User: The target is the F-box protein SKIP19 from Arabidopsis thaliana.

Target sequence: MASSSSPPAAMEVGESTNWTELPPELTSAILHRLGAIEILENAQKVCRSWRRVCKDPSMWRKIDMHNLGDLDDMDYNLEIMCRHAVDRSQGGLVDIGIWYFGTVDLLNYIAHRSSNLRSLRLIRCSQITDDGFVEAVVKLPLEELELSYCSFSVESLRVVGQCCLNMKTLKLNKHPQKENDDDALAIAETMPKLRHLQLCGNGLSDTGLNAILDNCSNLEHLDLRRCFNVNLVGDLQKRCFESVKVVRHPNDSIHDIDIGSSEDEDPYDFSDIDLMSGDDDFEGYYDFSGASDFSDYDQFDF

Starting nanobody: QVQLQESGGGLVQAGGSLRLSCAASEEEFKYYTMGWYRQAPGKEREFVATITRSGTTNYADSVKGRFTISRDNAKNTVYLQMNSLKPEDTAVYYCAADWVTPYVDFDYWGQGTQVTVSS

This is the structural model for those sequences.
Amino acid sequence: MASSSSPPAAMEVGESTNWTELPPELTSAILHRLGAIEILENAQKVCRSWRRVCKDPSMWRKIDMHNLGDLDDMDYNLEIMCRHAVDRSQGGLVDIGIWYFGTVDLLNYIAHRSSNLRSLRLIRCSQITDDGFVEAVVKLPLEELELSYCSFSVESLRVVGQCCLNMKTLKLNKHPQKENDDDALAIAETMPKLRHLQLCGNGLSDTGLNAILDNCSNLEHLDLRRCFNVNLVGDLQKRCFESVKVVRHPNDSIHDIDIGSSEDEDPYDFSDIDLMSGDDDFEGYYDFSGASDFSDYDQFDF
Amino acid sequence: QVQLQESGGGLVQAGGSLRLSCAASEEEFKYYTMGWYRQAPGKEREFVATITRSGTTNYADSVKGRFTISRDNAKNTVYLQMNSLKPEDTAVYYCAADWVTPYVDFDYWGQGTQVTVSS
């Protein structure tokens, strides 16, 4: 830390508080609400007190690399920025989310430096091969995994379930699929400890759902939005309500799920009108990991 | 992780010149602010010069007009050209890198290279 010769505190006229003179505890509370990009590009430049808090490894136990996917206009590289954030965690990283820019090399960087990583979220990371994903993930003690709009095979999912024996939360979101039970059967076979399962857009049928209910007896939350091959009526509906505390139905609103990019202004994409807002502001402005509407990033409100 | 290695230090007579180099990890270099700091025996480490990723430079008053910082992103190298050297410039010179331009608490530091200016 630089030796500080504090200038005299800036005096605020009236009742205003000088944000740069807050106690470190309050500064930390404010900064914990920001994503990694905002911290690294802006918050750490505010003053020496804020930079000191931003460099504390405890700020980097969770890294949120949410972005809008408009990488061409940046004078920085998000993968390199992410490696920098991982370095700041000094091995204490437990939760990381990566949108768009993820690569096999980045996953390996994280896996080699974060032996206690419990939660990995990959959203729209199309450059990661099945083999690269598996090799990195089997090294990690994962309990939570999100794969949203990524192109991983069922075999990769099965291997992850076989190697990550304490999987409690799985989010496997896709654009609506034709009928196919392969994911559901792999989950039922390999992830009996699941408590939270989100399968938005999955092709599973009633058969796949019954397999999940048969084998995932600890399931507390089940999200079947846009699972249009499930007919949640009669005995199956009764089974779900008796076994699972919270069930989201195939036709429930998905306003809170990040399923597209701001470039989806195709007039024929009418099934996504309420999902992929053409607002151009940010795809993650409804970053609903864990279903909280109060994730209050300085750029993104409810 | 960024790794930094300085070179080009040595012994020179007052009024002479030296050019320091600092090689960095390939892909990380161009996104970082690079800096030079120095530490004389028994003194605190002090700022010499910085250059941002966009090329904006800043210098300590004691070296303005005599020292020039530059970067070559294709070679992942930052340079410090030191002209009109004075005995007071004698120190270990350190290369530093950070995502932003801090005063002294850069995230990454090199091992240092000795510069000695004889009177």

Reply: All structures and changes in binding described here are predictions, not measurements.

User: With each chain numbered sequentially, what does Val104Gln in the nanobody's CDR3 do?

Reply: It is predicted to leave binding about the same. Neither valine nor the polar, uncharged glutamine keeps a lasting contact with the target, and the starting design remains the running best.

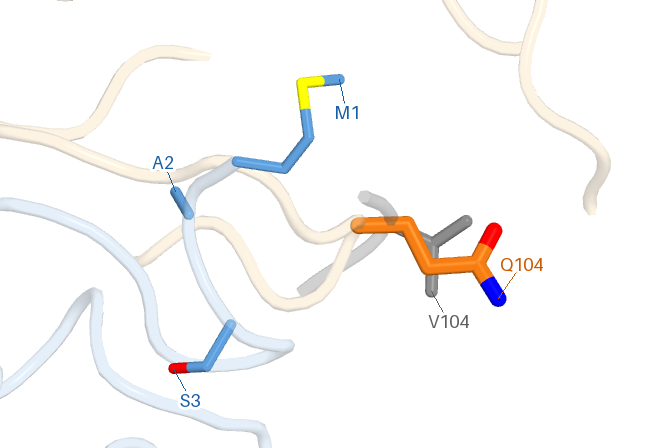
Val104Gln, with the old side chain in gray, the new one in orange, and target residues Met1, Ala2 and Ser3 in blue. The close-ups each come from a single predicted structure, whose polar contacts are dashed; the text goes by what most predictions agree on, which may be fewer bonds.

User: What about Glu27Val, in CDR1?

Reply: The calculation has no real preference, so glutamate stays. It only grazes the target's Ile80, whereas valine rests against that helix residue, but the added nonpolar contact brings no evident benefit.

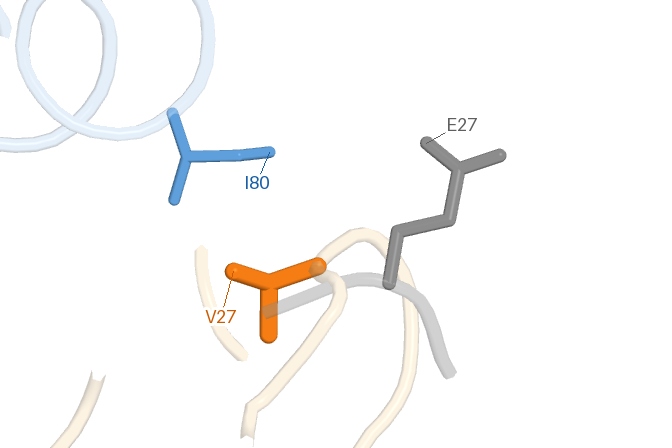
Glu27Val beside the target's Ile80.

User: How does Val104Met fare?

Reply: It is expected neither to help nor to hurt. Methionine is longer and more flexible than valine, yet it also finds no stable partner on the target. The running best is unchanged.

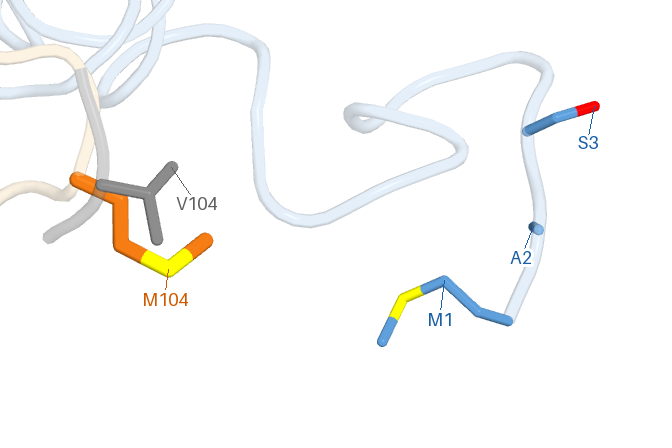
Val104Met with target residues Met1, Ala2 and Ser3.

User: And Val104Glu?

Reply: This substitution is predicted to boost binding and joins the running best. Where valine had no partner, glutamate forms a salt bridge with the target's Arg48. Since the similarly sized glutamine made no difference, the negative charge is the likely cause. The pose also shifts: the binder's Asp98 gains a hydrogen bond to target His84, while its Asp105 loses a salt bridge to target Lys55.

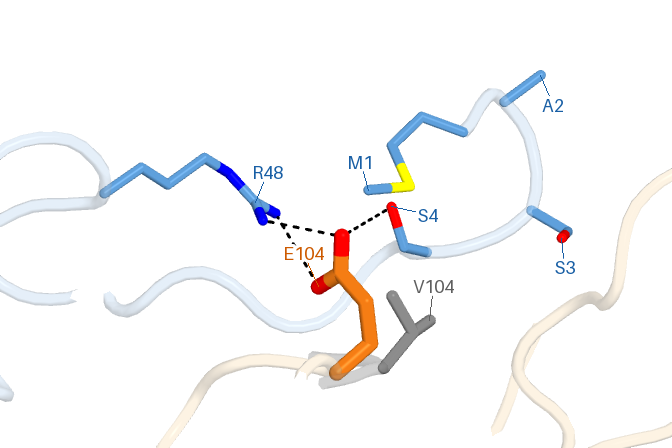
Val104Glu with the target's Arg48 and Met1 through Ser4.

User: What happens with Thr101Tyr, in the same loop?

Reply: The design is less likely to bind, by the model, so threonine is kept. Threonine just brushes the target's Arg51. Tyrosine instead lies along target residues Phe282 to Tyr286 and hydrogen-bonds to the backbone of Glu283. The nanobody shifts, losing hydrogen bonds to the target's His84 and Gln44, so the new contacts may come at the expense of its fit against the helices.

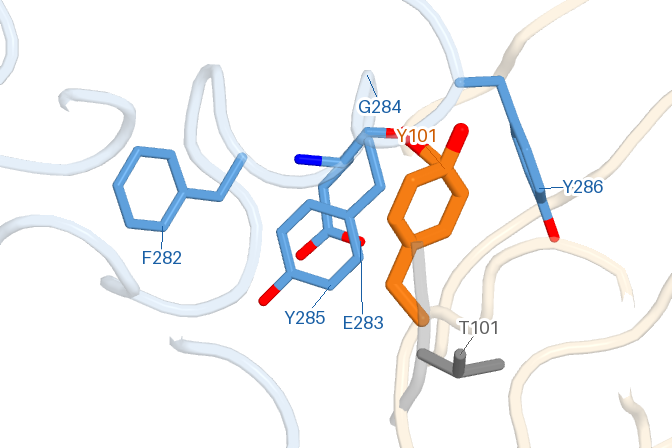
Thr101Tyr with target residues Phe282 through Tyr286, the old binder laid onto the new pose.

User: What does Val100Phe do, one position earlier?

Reply: Predicted binding hardly moves, and the substitution is not kept. Like valine, phenylalanine leans on the target's Lys45 and has a backbone hydrogen bond with Gln44. It adds another with target Arg51, but contacts elsewhere are both gained and lost, and the larger ring offers no net advantage.

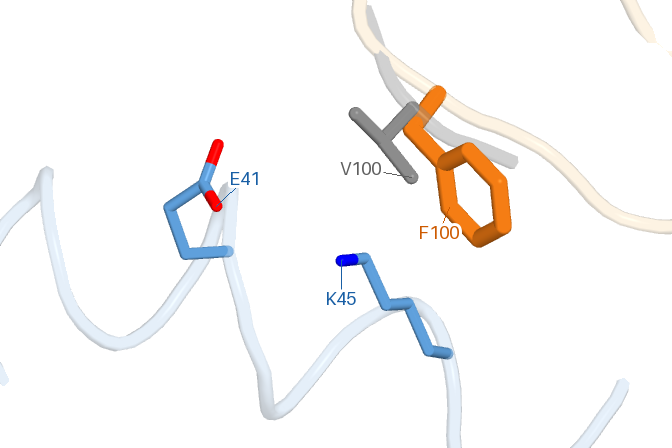
Val100Phe with the target's Glu41 and Lys45.

User: And Val100Asp?

Reply: It is strongly favored by the calculation and is carried forward with Val104Glu. Aspartate trades valine's contact with target Lys45, and the backbone hydrogen bond with Gln44, for a salt bridge to that lysine. The binder's Tyr32 and Thr101 also gain hydrogen bonds to target His84 and Arg51, respectively. Set beside phenylalanine, this suggests that matching the lysine's charge matters more than covering it with nonpolar bulk.

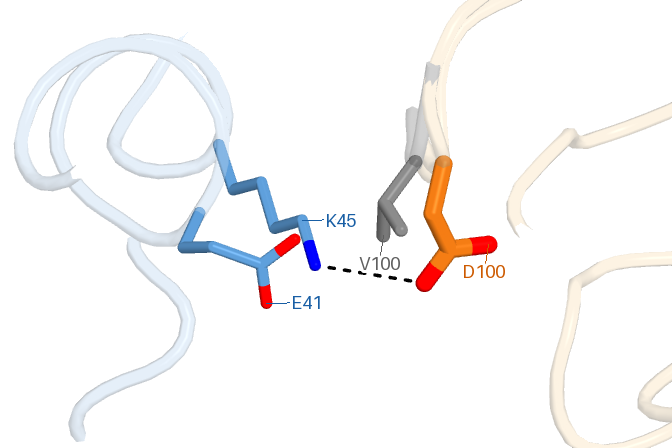
Val100Asp with the target's Glu41 and Lys45.

User: Back in CDR1, how does Glu27Trp compare with that running best?

Reply: By the model, it is about equally likely to bind, and it is set aside. Glutamate lightly touches the target's Ile80 and Arg83, while tryptophan lies against both and reaches target Tyr109. The contacts do not explain why this broader coverage earns nothing.

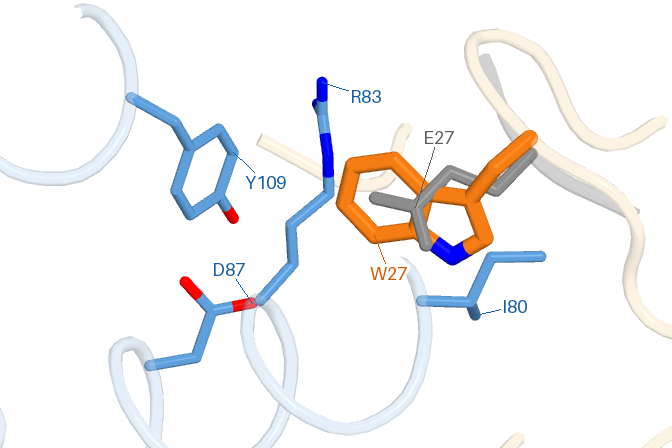
Glu27Trp with target residues Ile80, Arg83, Asp87 and Tyr109.

User: What comes of Glu27Tyr?

Reply: No appreciable change in binding is predicted, so the running best stands. Tyrosine sits against the target's Arg83 and hydrogen-bonds to it, a closer engagement than glutamate's. The binder's Ser54 also picks up contacts near the target's N-terminus, without apparent benefit overall.

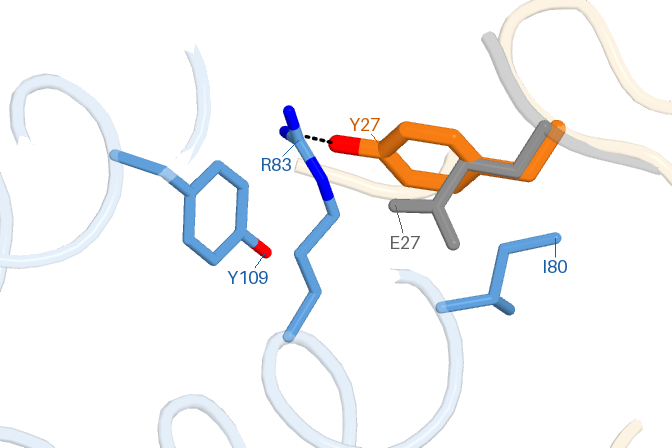
Glu27Tyr with target residues Ile80, Arg83 and Tyr109.

User: And the round with Glu27Leu?

Reply: The calculation rates it about level with the running best, which stays as it is. Glutamate's faint touches give way to no persistent contact, and the binder's Tyr31 comes away from target Ile80, while new contacts appear at the target's N-terminus. Simply removing the negative charge here seems to achieve little.

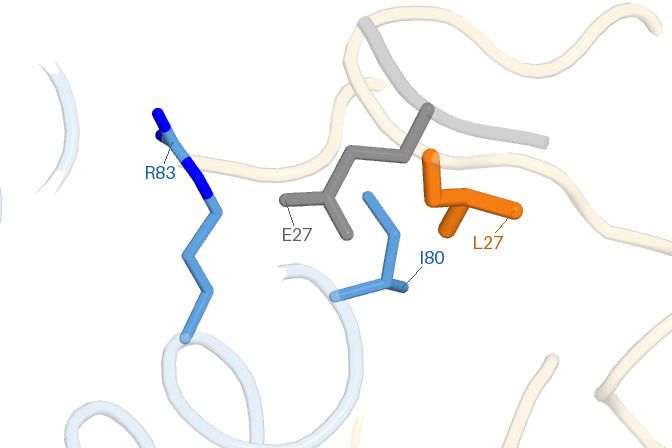
Glu27Leu with the target's Ile80 and Arg83.

User: How about Glu27Arg?

Reply: This one is expected to help, and it enters the running best. Arginine lies along the target's Ile80 and Arg83, which glutamate only skimmed, forms a salt bridge with Asp87 and hydrogen-bonds to Tyr109. Next door, the binder's Glu26 gains a salt bridge to target Arg83. Valine, tryptophan, tyrosine and leucine produced neither charge pair, so the advantage plausibly comes from a long side chain with a positive tip.

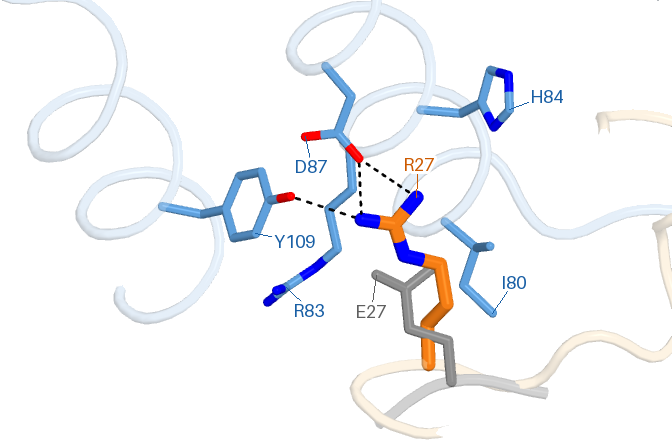
Glu27Arg with target residues Ile80, Arg83, His84, Asp87 and Tyr109.

User: What is the effect of Tyr32Gly, also in CDR1?

Reply: It is predicted to diminish binding slightly, so tyrosine is retained. Tyrosine rests against the target's His84 and hydrogen-bonds to it, and glycine has no side chain to do either. The binder's Tyr108 loses its hydrogen bond to that histidine too. New contacts elsewhere, including one between binder Arg53 and target Tyr76, may soften the loss.

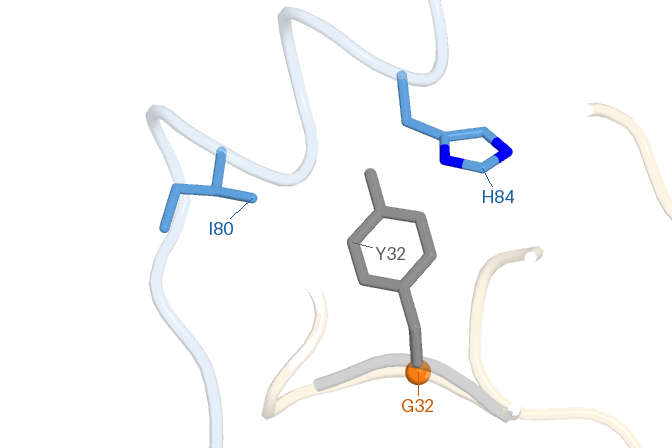
Tyr32Gly with the target's Ile80 and His84.

User: And Glu26Ile, in the same loop?

Reply: The model makes this design far less likely to bind, and it is dropped. Isoleucine cannot replace glutamate's salt bridge to target Arg83 and finds no lasting contact of its own. The binder's Arg27 also loses its links to target Asp87 and Tyr109, pairing instead with Glu79 and sitting near the like charge of Arg83. Glu26 probably both offsets that positive charge and helps keep its neighbor in place.

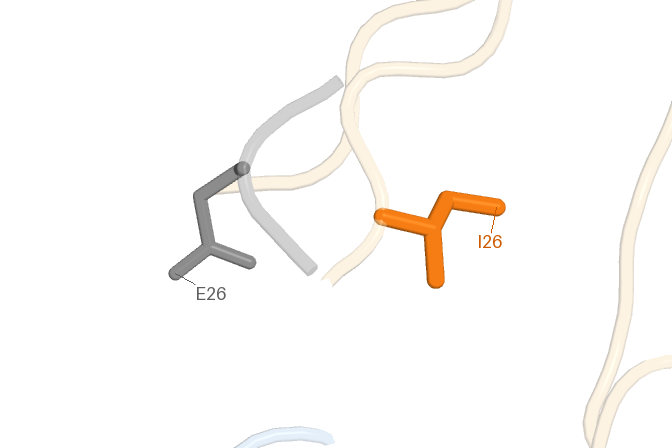
Glu26Ile, with the old binder laid onto the new pose and no target residue near enough to be drawn.

User: What does Tyr103Thr do in CDR3?

Reply: It is mildly disfavored by the calculation and is not adopted. Tyrosine spreads across the target's Lys45, Cys47, Arg48 and Arg51, with hydrogen bonds to the backbone of Lys45 and Cys47. The shorter threonine reaches only Arg51, touching it and hydrogen-bonding to it. The binder's Thr101 and Pro102 also lose their hold on target Arg51 and Lys45, so the ring may help seat this stretch of the loop.

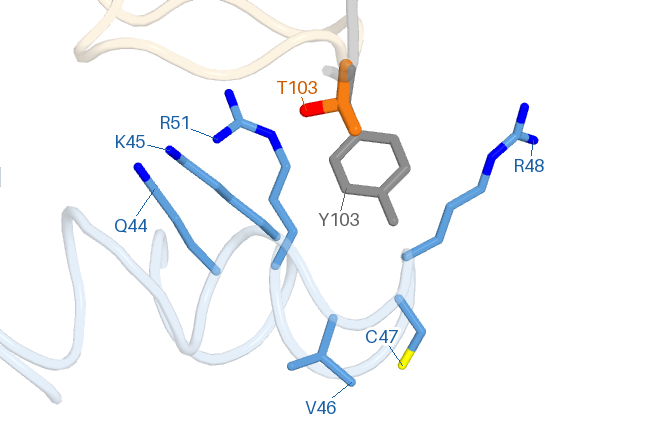
Tyr103Thr with target residues Gln44 through Arg48, and Arg51.

User: Which design comes out best overall?

Reply: The one combining Glu27Arg, Val100Asp and Val104Glu. It is strongly favored over the start by the calculation, and its interface is predicted with confidence.

Its sequence: QVQLQESGGGLVQAGGSLRLSCAASEREFKYYTMGWYRQAPGKEREFVATITRSGTTNYADSVKGRFTISRDNAKNTVYLQMNSLKPEDTAVYYCAADWDTPYEDFDYWGQGTQVTVSS

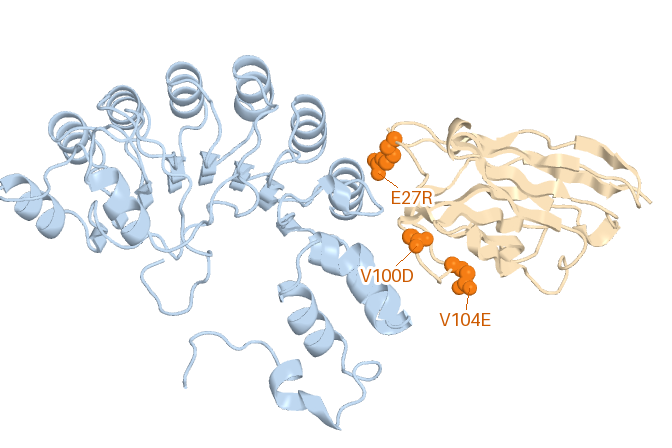
The whole final complex, with the target in pale blue, the binder in pale orange, and the side chains of Arg27, Asp100 and Glu104 as orange spheres.

User: What does this target want from a binder?

Reply: Above all, the predictions favor matched charges, with an acidic CDR3 facing the target's basic helices. The binder's Asp100 pairs with Lys45 and its Glu104 with Arg48, while its Asp98, Asp105 and Asp107 between them engage Arg51, Lys55 and Arg88. In CDR1, they favor an acid at 26 for target Arg83 beside an arginine at 27 for target Asp87. In CDR2, Arg53 pairs with target Glu41.

Aromatic side chains supply much of the rest. The binder's Tyr32, on target His84, and Tyr103, across the stretch from Lys45 to Arg51, are each slightly preferred to the smaller replacement tried. Its Trp99 covers the target's Leu40, Tyr76, Ile80 and Met81, its Tyr31 meets Tyr76 and Ile80, and its Tyr108 meets His84 and Asp87, though no round tests those three.

The predictions give no reward for uncharged replacements at binder positions 27, 100 or 104. They argue against a bulky ring at 101, which appears to draw the nanobody into another pose, and most strongly against trading the acid at 26 for a nonpolar side chain.